The antibody fragment described here covers a surface of human nucleoredoxin-like protein 2 (NXNL2) made largely of loops, bordered by helices and rich in lysine and arginine. Every structure, contact and outcome below reflects how a structure prediction model sees the interface, and none was measured in a lab.

Target sequence: MVDILGERHLVTCKGATVEAEAALQNKVVALYFAAARCAPSRDFTPLLCDFYTALVAEARRPAPFEVVFVSADGSSQEMLDFMRELHGAWLALPFHDPYRHELRKRYNVTAIPKLVIVKQNGEVITNKGRKQIRERGLACFQDWVEAADIFQNFSV

Starting heavy and light variable domains: VH: QVQLVQSGAEVKKPGSSVKVSCKASGGTFSSFAIHWVRQAPGQGLEWMGEIIPIFGTADYNQRFKGRVTITADESTSTAYMELSSLRSEDTAVYYCARDSEDYDYAFDIWGQGTLVTVSS VL: DIVMTQTPLSLSVTPGQPASISCRSSQSLLYSDGETYLHWYLQKPGQSPQLLIYEVSNRFSGVPDRFSGSGSGTDFTLKISRVEAEDVGVYYCMQSTEWPYTFGQGTKLEIK

The predicted pose of the binder on its target:
């Protein structure tokens, strides 16, 4: 369980609600700060989608990895449209949840897009997730899972 | 080329307020933090606070004890810093600066500075 | 607040000679992600500050290779291998590892 999300609820791109504890338990969690109207966010999101899909959606044994989108969009509809258009099948904080701003402060997010990789207790593994994906592709996940102390078989 | 252009110099009396503007041109505004940094005459640099316009909330240096308010208007690509209850010690050049993820909390672009003079 | 201390506060250098500026922080600038958010700026006379070095040792775009940064933990150094006339101004180190961001007092570089 990622302690920083505790008893909160997350949403899917279809608007369904899931419990954060159940969805994130025993996984490497990536906090993805982005917005639809931000051109660099739109440029990076497909790359993150490919990364996520290879690790989770198309793998024979899905990697213990989840993305939580922390939206800076101007409306719930903008957020959901962005998720439907470019995102992978990951999760998001609800648009109206003010905790989006608390996470920005906690992780010192000063620019978007930003991909922060965290342990179950909320400690930062790296705040350079976007750079690492661009430079190393799938190989960077091995470093993240090792740092998170999650030992699990998975395939890509 | 991204530029930050600030409003002109101001002369203020003690106890009043000043609002300095910082307009971005030639690039993205909303997705990068705008920081405010001041420099008293002959002195070093002091960070005042920041805002990421797309998030709409600001963070402040506690030394200003609630006298500073930082805001942004995405529609005009302009950030503002308002300093209230001015004292003579607030005489300084006020800079806005941008950071981006590419340079990891470093300020890659600076405004030209705005001199605020507080005198009776 | 993290206190940043620069030495020397003033430096007079003959053109073509090296210069070295030290910056010390009151606590480690190593963040939990393994990165160190220590940066260097130059403020030329009458101008705004400009970024020279980010994250200890990375030169900003367009910065000559005669500028180099090094250090770790609490002790950092900016070096200029051969000082040129255009290098005059005040050099500042800054930490952005934690709020509030803080600057050193500055080092004024002059040409003899």
């Amino acid at each position: 369980m990622v302690d920083i999300l505790g008893e909160r609820h997350l949403v899917t791109c279809k608007g369904a609600t899931v419990e954060a504890e159940a969805a994130l338990q025993n996984k490497v969690v990536a906090l993805y700060f982005a917005a639809a109207r931000c051109a660099p966010s739109r440029d990076f999101t497909p790359l993150l989608c490919d990364f996520y899909t290879a690790l989770v959606a198309e793998a024979r044994r899905p990697a213990p990895f989840e993305v939580v989108f922390v939206s800076a969009d101007g409306s719930s509809q903008e957020m959901l449209d962005f998720m439907r258009e470019l995102h992978g099948a990951w999760l998001a904080l609800p648009f109206h949840d003010p905790y989006r701003h608390e996470l920005r402060k906690r992780y010192n997010v000063t620019a978007i897009p930003k991909l922060v990789i965290v342990k179950q207790n909320g400690e930062v593994i790296t705040n350079k997730g976007r750079k690492q994906i661009r430079e190393r592709g799938l190989a960077c996940f091995q470093d993240w899972v090792e740092a998170a102390d999650i030992f699990q078989n998975f395939s890509v | 080329q991204v530029q930050l252009v600030q409003s002109g110099a101001e002369v203020k009396k003690p106890g009043s307020s000043v609002k300095v503007s910082c307009k971005a041109s030639g690039g993205t505004f909303s997705s990068f933090a705008i920081h405010w940094v001041r420099q008293a005459p002959g002195q070093g640099l002091e960070w005042m606070g920041e805002i990421i316009p797309i998030f709409g909330t600001a963070d402040y240096n506690q030394r200003f004890k609630g006298r500073v308010t930082i805001t942004a208007d995405e529609s005009t690509s302009t950030a503002y810093m308002e300093l209230s209850s001015l004292r003579s010690e607030d005489t300084a050049v006020y800079y806005c600066a941008r950071d981006s993820e590419d340079y990891d909390y470093a300020f890659d672009i600076w405004g030209q500075g705005t001199l605020v003079t507080v005198s009776s | 607040d993290i206190v940043m201390t620069q030495t020397p506060l003033s430096l007079s250098v003959t053109p073509g000679q090296p210069a070295s500026i030290s910056c010390r922080s009151s606590q480690s600038l190593l963040y939990s992600d393994g990165e160190t958010y220590l940066h260097w700026y130059l403020q030329k006379p009458g101008q705004s500050p400009q970024l020279l070095i980010y994250e200890v040792s990375n030169r900003f775009s367009g910065v000559p290779d005669r500028f180099s940064g090094s250090g770790s933990g609490t002790d950092f150094t900016l070096k200029i291998s051969r000082v040129e006339a255009e290098d005059v101004g005040v050099y500042y180190c800054m930490q952005s590892t934690e709020w509030p961001y803080t600057f050193g007092q500055g080092t004024k570089l002059e040409i003899k």

Numbering is sequential along each chain and follows no antibody scheme. Binder residues are marked heavy or light, and all others belong to the target. At the start, heavy Ser31 and heavy Ala33 form backbone-to-backbone hydrogen bonds with the target loop at Ile112 and Thr110. Heavy Ile54 and heavy Phe55 rest against Ala72 and Ile112, while acidic side chains pair with Arg37, Lys105, Lys128 and Arg130. Each design is made from the running best and compared with it.

The first design has tyrosine in place of both heavy Phe32, a CDR-H1 residue that grazes Thr110 and Ala111, and heavy Asp102, a CDR-H3 residue that forms a salt bridge with Arg130. By the model, it is far less likely to bind, and the starting design stays. No reliable placement on the target emerges, so there are no new contacts to read. Losing the salt bridge may contribute, but the mutations are not tested separately.

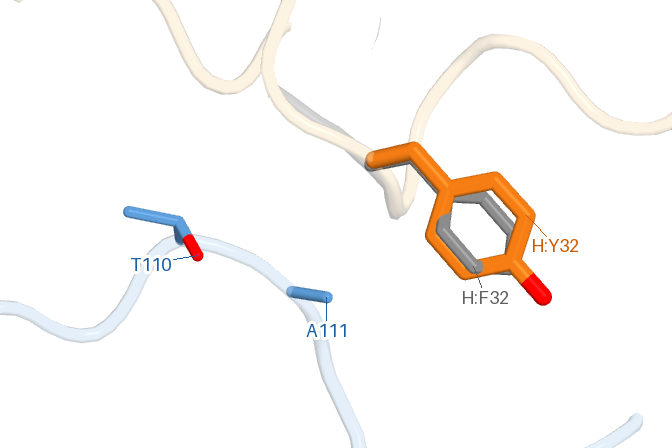
Tyrosine in place of heavy Phe32 near Thr110 and Ala111, with the old side chain gray, the new one orange and target residues blue. The close-ups each come from a single predicted structure, whose polar contacts are dashed; the text goes by what most predictions agree on, which may be fewer bonds.

The next design combines tryptophan in place of heavy Phe32, glycine in place of heavy Ser100, and tyrosine in place of heavy Asp102. The serine, in CDR-H3, only brushes Ala111, and the other two have the contacts just described. The model again finds binding far less likely, and nothing is kept. It cannot place this binder with confidence either. Both designs give up the aspartate that pairs with Arg130, a possible shared cause.

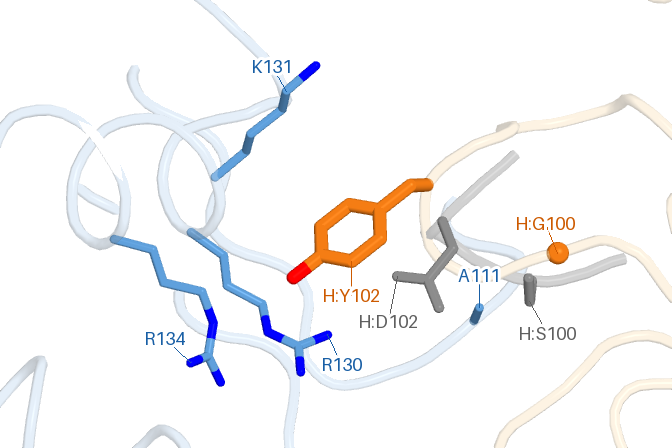
Tyrosine in place of heavy Asp102 and glycine in place of heavy Ser100, with Ala111, Arg130, Lys131 and Arg134.

Another design repeats tyrosine in place of heavy Phe32 and heavy Asp102, adding glutamate in place of heavy Asp104 and tryptophan in place of heavy Tyr105. In CDR-H3, heavy Asp104 pairs with Lys128, while heavy Tyr105 lies against Asn108 and Thr110 and hydrogen-bonds to Lys114 and the Asn108 backbone. This design is predicted to be far more likely to bind, and it becomes the running best with all four mutations.

Heavy Trp105 keeps the Asn108 and Thr110 contacts and reaches Asn127, and heavy Glu104 forms a salt bridge with Lys114. Heavy Tyr32 settles against Ala111, heavy Tyr102 skims Arg134, and light Tyr101 gains a hydrogen bond to Asn108. Since the two tyrosines alone fare badly, the added pair makes the difference, perhaps through a broader ring and a longer acidic reach. Neither member can be credited alone.

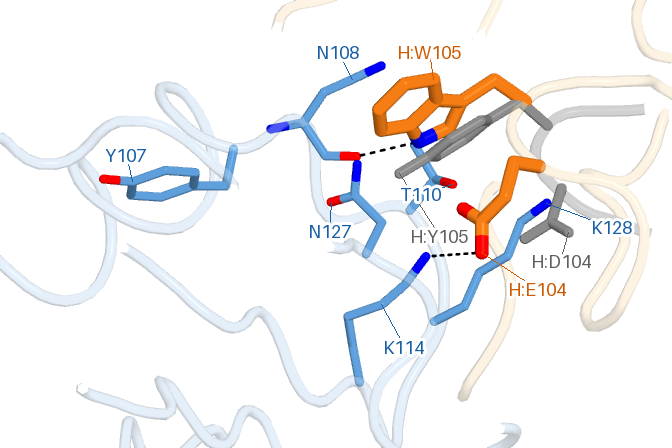
Tryptophan in place of heavy Tyr105 and glutamate in place of heavy Asp104, with Asn108, Thr110, Lys114, Asn127 and Lys128.

Aspartate in place of heavy Glu104, the partner of Lys114, comes next, with tyrosine in place of light Trp99 and tryptophan in place of light Tyr101. Both of the old CDR-L3 residues hydrogen-bond to Asn108. Binding is slightly less likely by the model, so the mutations are dropped. Heavy Asp104 pairs with Lys114 and Lys128, and light Tyr99 holds on to Asn108, but light Trp101 finds no stable contact. That missing hydrogen bond, or reduced packing at Thr110 and Ala111, could account for the small decline.

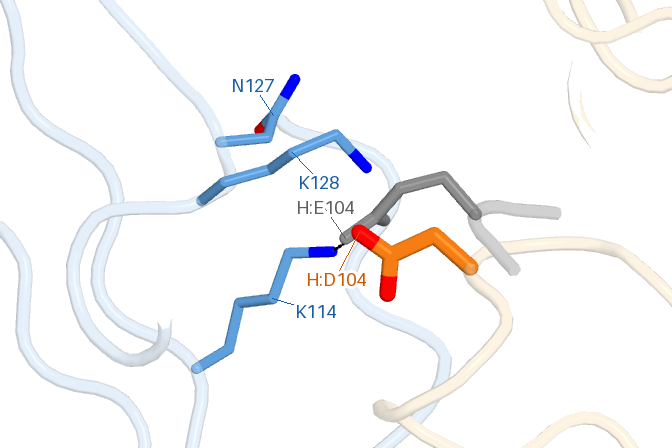
Aspartate in place of heavy Glu104, with Lys114, Asn127 and Lys128.

A single mutation puts glycine in place of heavy Tyr103, a CDR-H3 residue with no lasting target contact. The model rates this design far more likely to bind, and the glycine is carried forward. Heavy Gly103 and heavy Tyr102 now make backbone hydrogen bonds to Lys114. Heavy Tyr102 also lies against Lys131, and heavy Glu104 trades its Lys114 salt bridge for one with Lys131. Glycine's small size and flexibility probably let the loop bring its backbone up to the lysine.

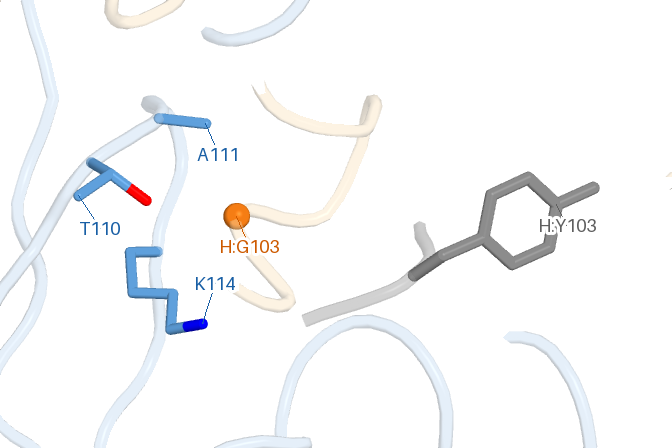
Glycine in place of heavy Tyr103, with Thr110, Ala111 and Lys114, and the old binder laid onto the new pose.

In CDR-H2, a design tries asparagine in place of heavy Ile54, which touches Ala35, Arg37, Ala72 and Ile112. The predicted chance of binding hardly moves, and the isoleucine stays. The asparagine makes a backbone hydrogen bond to Arg37 but packs only against Ile112, so the polar gain may offset the lost nonpolar contact.

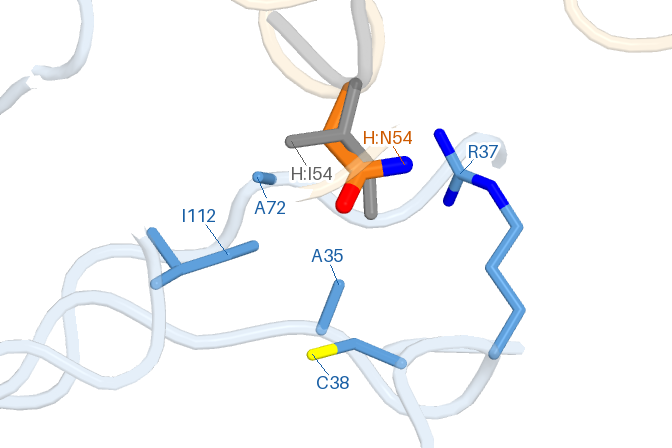
Asparagine in place of heavy Ile54, with Ala35, Arg37, Cys38, Ala72 and Ile112.

Tyrosine in place of heavy Gly27 alters a CDR-H1 position that has no regular contact with the target. By the model, this design is about as likely to bind as the running best, and it is set aside. The tyrosine finds no partner either. Elsewhere, gains at Cys38 and Pro40 appear to balance losses at Asn108 and Thr110.

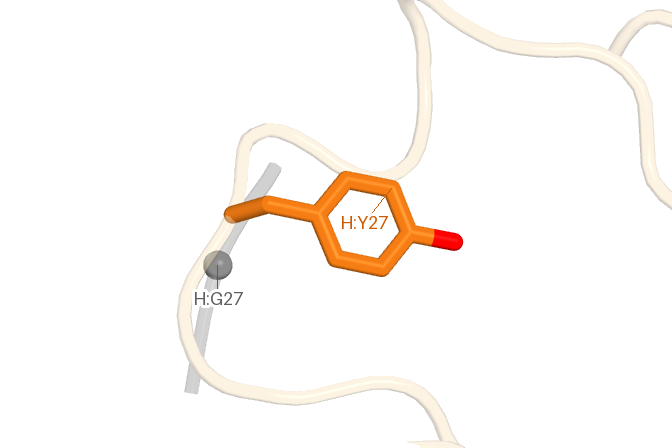
Tyrosine in place of heavy Gly27, with no target residue close enough to draw.

The following design has valine in place of heavy Glu50, tyrosine in place of heavy Gly103, and aspartate in place of heavy Glu104. Heavy Glu50, in CDR-H2, lightly touches Arg104, Asn108 and Thr110; the glycine bonds to Lys114; and heavy Glu104 pairs with Lys128 and Lys131. The model judges binding far less likely, and all three mutations are discarded. The aspartate keeps both salt bridges, but neither the valine nor the new tyrosine holds a contact, and both backbone bonds to Lys114 vanish. Given glycine's earlier effect on its own, its removal is the likeliest cause, though the other mutations may contribute.

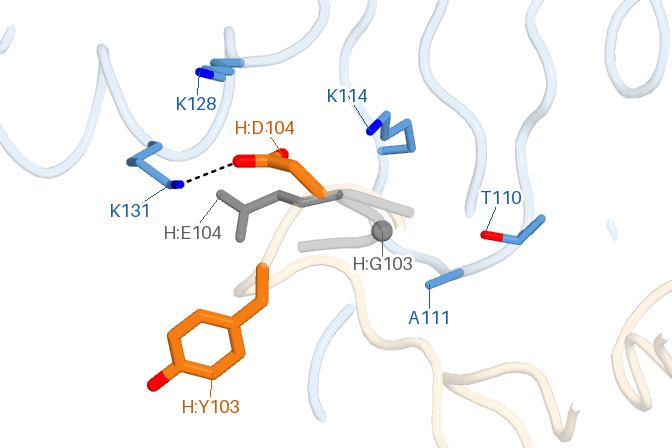
Aspartate in place of heavy Glu104 and tyrosine in place of heavy Gly103, with Thr110, Ala111, Lys114, Lys128 and Lys131.

Two CDR-H2 neighbors then change together, with valine in place of heavy Ile54 and tryptophan in place of heavy Phe55. Both old residues touch Ala72 and Ile112; the isoleucine also meets Ala35 and Arg37, and the phenylalanine Phe33 and Arg104. Slightly more likely to bind by the model, this design becomes the running best. Heavy Val54 makes a backbone hydrogen bond to Arg37 and sits against Cys38, Ala72 and Ile112. Heavy Trp55 spreads across Phe33, Ser71, Ala72, Arg100, His101 and Arg104. A larger ring beside a smaller neighbor may fit this patch better, but their shares cannot be separated.

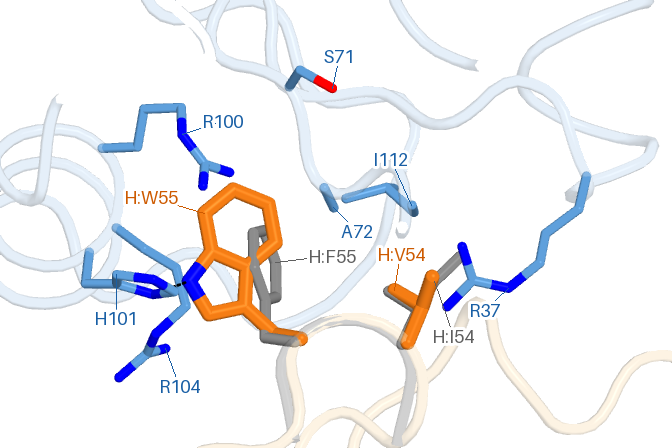
Tryptophan in place of heavy Phe55 and valine in place of heavy Ile54, with Arg37, Ser71, Ala72, Arg100, His101, Arg104 and Ile112.

Glutamate in place of heavy Thr57 is next paired with aspartate in place of heavy Glu104. The CDR-H2 threonine just reaches His101 and Arg104, while heavy Glu104 bridges Lys128 and Lys131. The model sees binding as about equally likely, and neither mutation is retained. Heavy Glu57 hydrogen-bonds to His101 and pairs with Arg104, but CDR-H3 loses its salt bridge and packing at Lys131, apparently with little net effect.

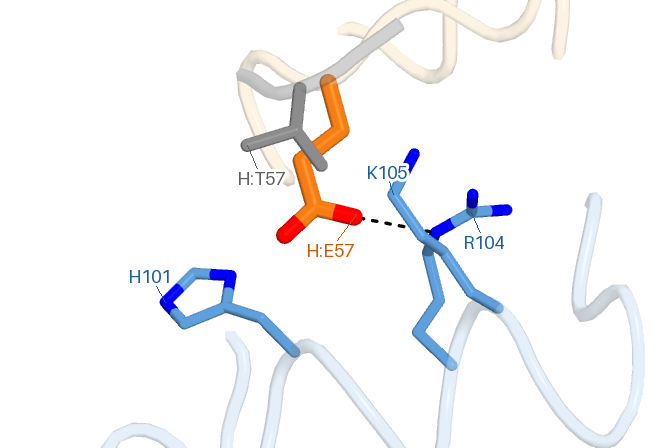
Glutamate in place of heavy Thr57, with His101, Arg104 and Lys105.

Glutamate in place of heavy Thr57 is also tried alone, starting from the same faint contacts with His101 and Arg104. Predicted binding is again essentially unchanged, so the threonine remains. The glutamate engages both residues as before, and heavy Tyr102 gains a hydrogen bond to Arg134. Such polar contacts may only repay the cost of displacing water. The comparison also suggests that either acid serves at heavy position 104 in this setting.

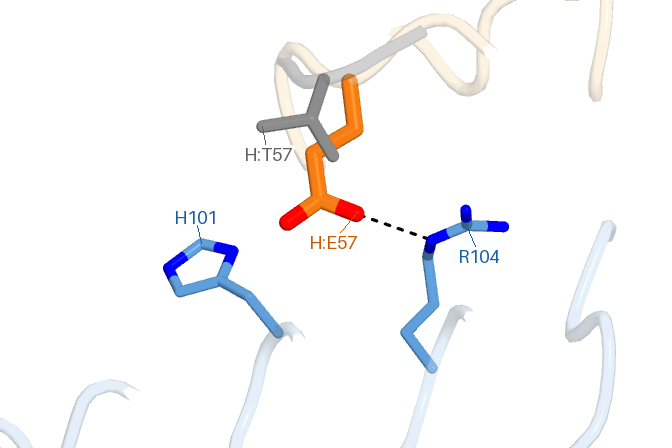
Glutamate in place of heavy Thr57, with His101 and Arg104.

Another design puts aspartate in place of heavy Thr28, which rests on Pro40 from CDR-H1, and glutamate in place of heavy Tyr102, which lies along Arg130 and Lys131 and makes a backbone bond to Lys114. It is roughly as likely to bind, by the model, and is not adopted. Heavy Asp28 keeps Pro40 and hydrogen-bonds to the Ala39 backbone. Heavy Glu102 has no steady partner, heavy Gly103 loses its bond to Lys114, and heavy Glu104 switches from Lys131 to Lys114. The new bonds may compensate, but the contacts do not clearly explain why the losses cost so little.

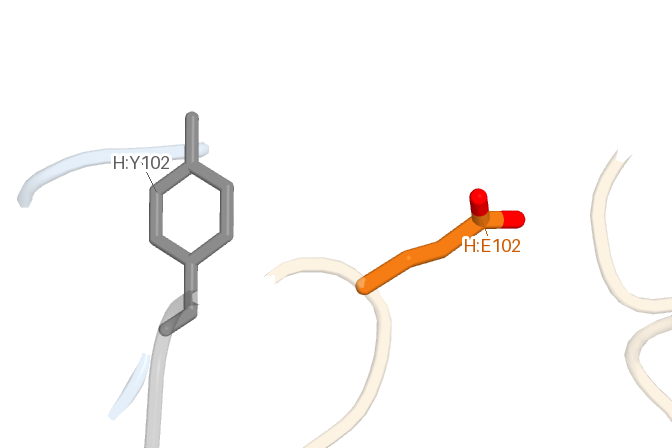
Glutamate in place of heavy Tyr102, with the old binder laid onto the new pose and no target residue close enough to draw.

Isoleucine in place of heavy Ser31 changes a CDR-H1 residue that touches Ile112 and bonds to it backbone to backbone. The model finds this design less likely to bind, and the serine stays. The isoleucine preserves those contacts and adds Cys38 and Pro40, but heavy Val54 loses its Arg37 bond and Cys38 contact, and heavy Tyr32 no longer packs against Ala111. The bulkier side chain probably crowds its neighbors.

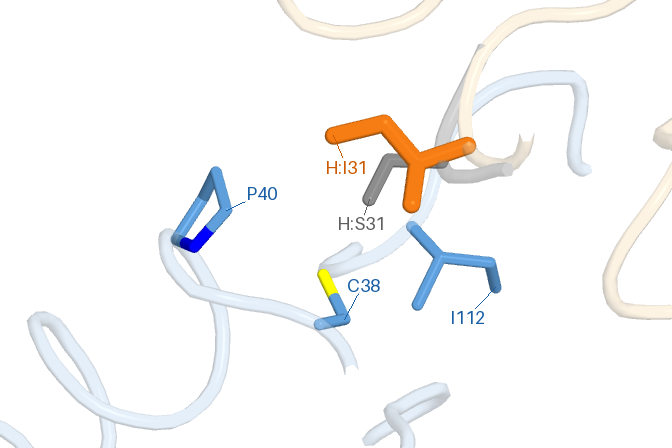
Isoleucine in place of heavy Ser31, with Cys38, Pro40 and Ile112.

Aspartate in place of heavy Thr28, the residue against Pro40, is then tested by itself. The modelled likelihood of binding holds about level, and the threonine is kept. The aspartate simply makes the same Pro40 contact, suggesting that a charge adds little here.

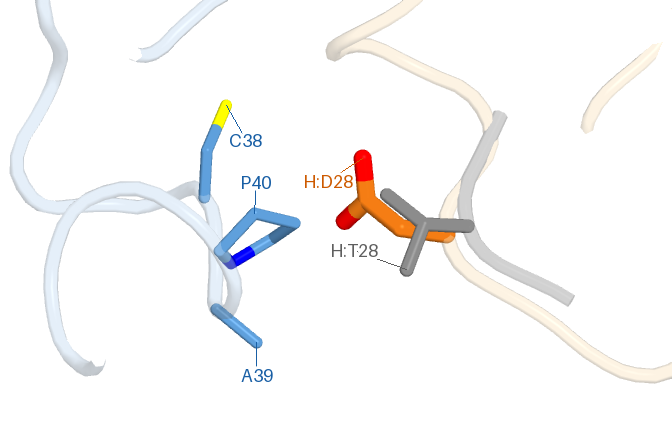
Aspartate in place of heavy Thr28, with Cys38, Ala39 and Pro40.

The best design overall is the one that introduces heavy Val54 and heavy Trp55, on top of heavy Tyr32, heavy Tyr102, heavy Gly103, heavy Glu104 and heavy Trp105. Its light chain is unchanged. The model is confident in its interface and rates it far more likely to bind than the starting design.

Its sequence: VH: QVQLVQSGAEVKKPGSSVKVSCKASGGTFSSYAIHWVRQAPGQGLEWMGEIIPVWGTADYNQRFKGRVTITADESTSTAYMELSSLRSEDTAVYYCARDSEYGEWAFDIWGQGTLVTVSS VL: DIVMTQTPLSLSVTPGQPASISCRSSQSLLYSDGETYLHWYLQKPGQSPQLLIYEVSNRFSGVPDRFSGSGSGTDFTLKISRVEAEDVGVYYCMQSTEWPYTFGQGTKLEIK

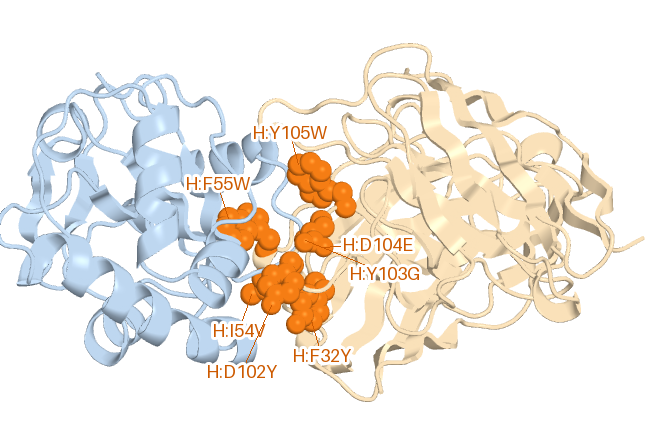
The whole complex, with the target pale blue, the binder pale orange and the side chains that differ from the start as orange spheres.

The predictions favor a binder that grips the target loop from Asn108 to Ile112, using the backbones of heavy Ser31 and heavy Ala33, a hydrogen bond from heavy Asp99, and aromatic side chains at heavy positions 32 and 105 and light positions 99 and 101. The clearest single preference is glycine at heavy position 103, next to Lys114. Heavy Glu104 and heavy Trp105 are strongly favored as a pair, and heavy Val54 and heavy Trp55, near Ala72, slightly so. Acids meet the basic rim, including heavy Glu101 at Arg130, heavy Glu104 and light Glu55 at Lys128, heavy Asp59 at Arg104, and heavy Glu74 at Arg37, although extra acids at heavy positions 28 and 57 bring no clear gain. The predictions disfavor bulk at heavy positions 31 and 103, and changing heavy Phe32 and heavy Asp102 together to larger aromatics without the supporting pair at heavy positions 104 and 105.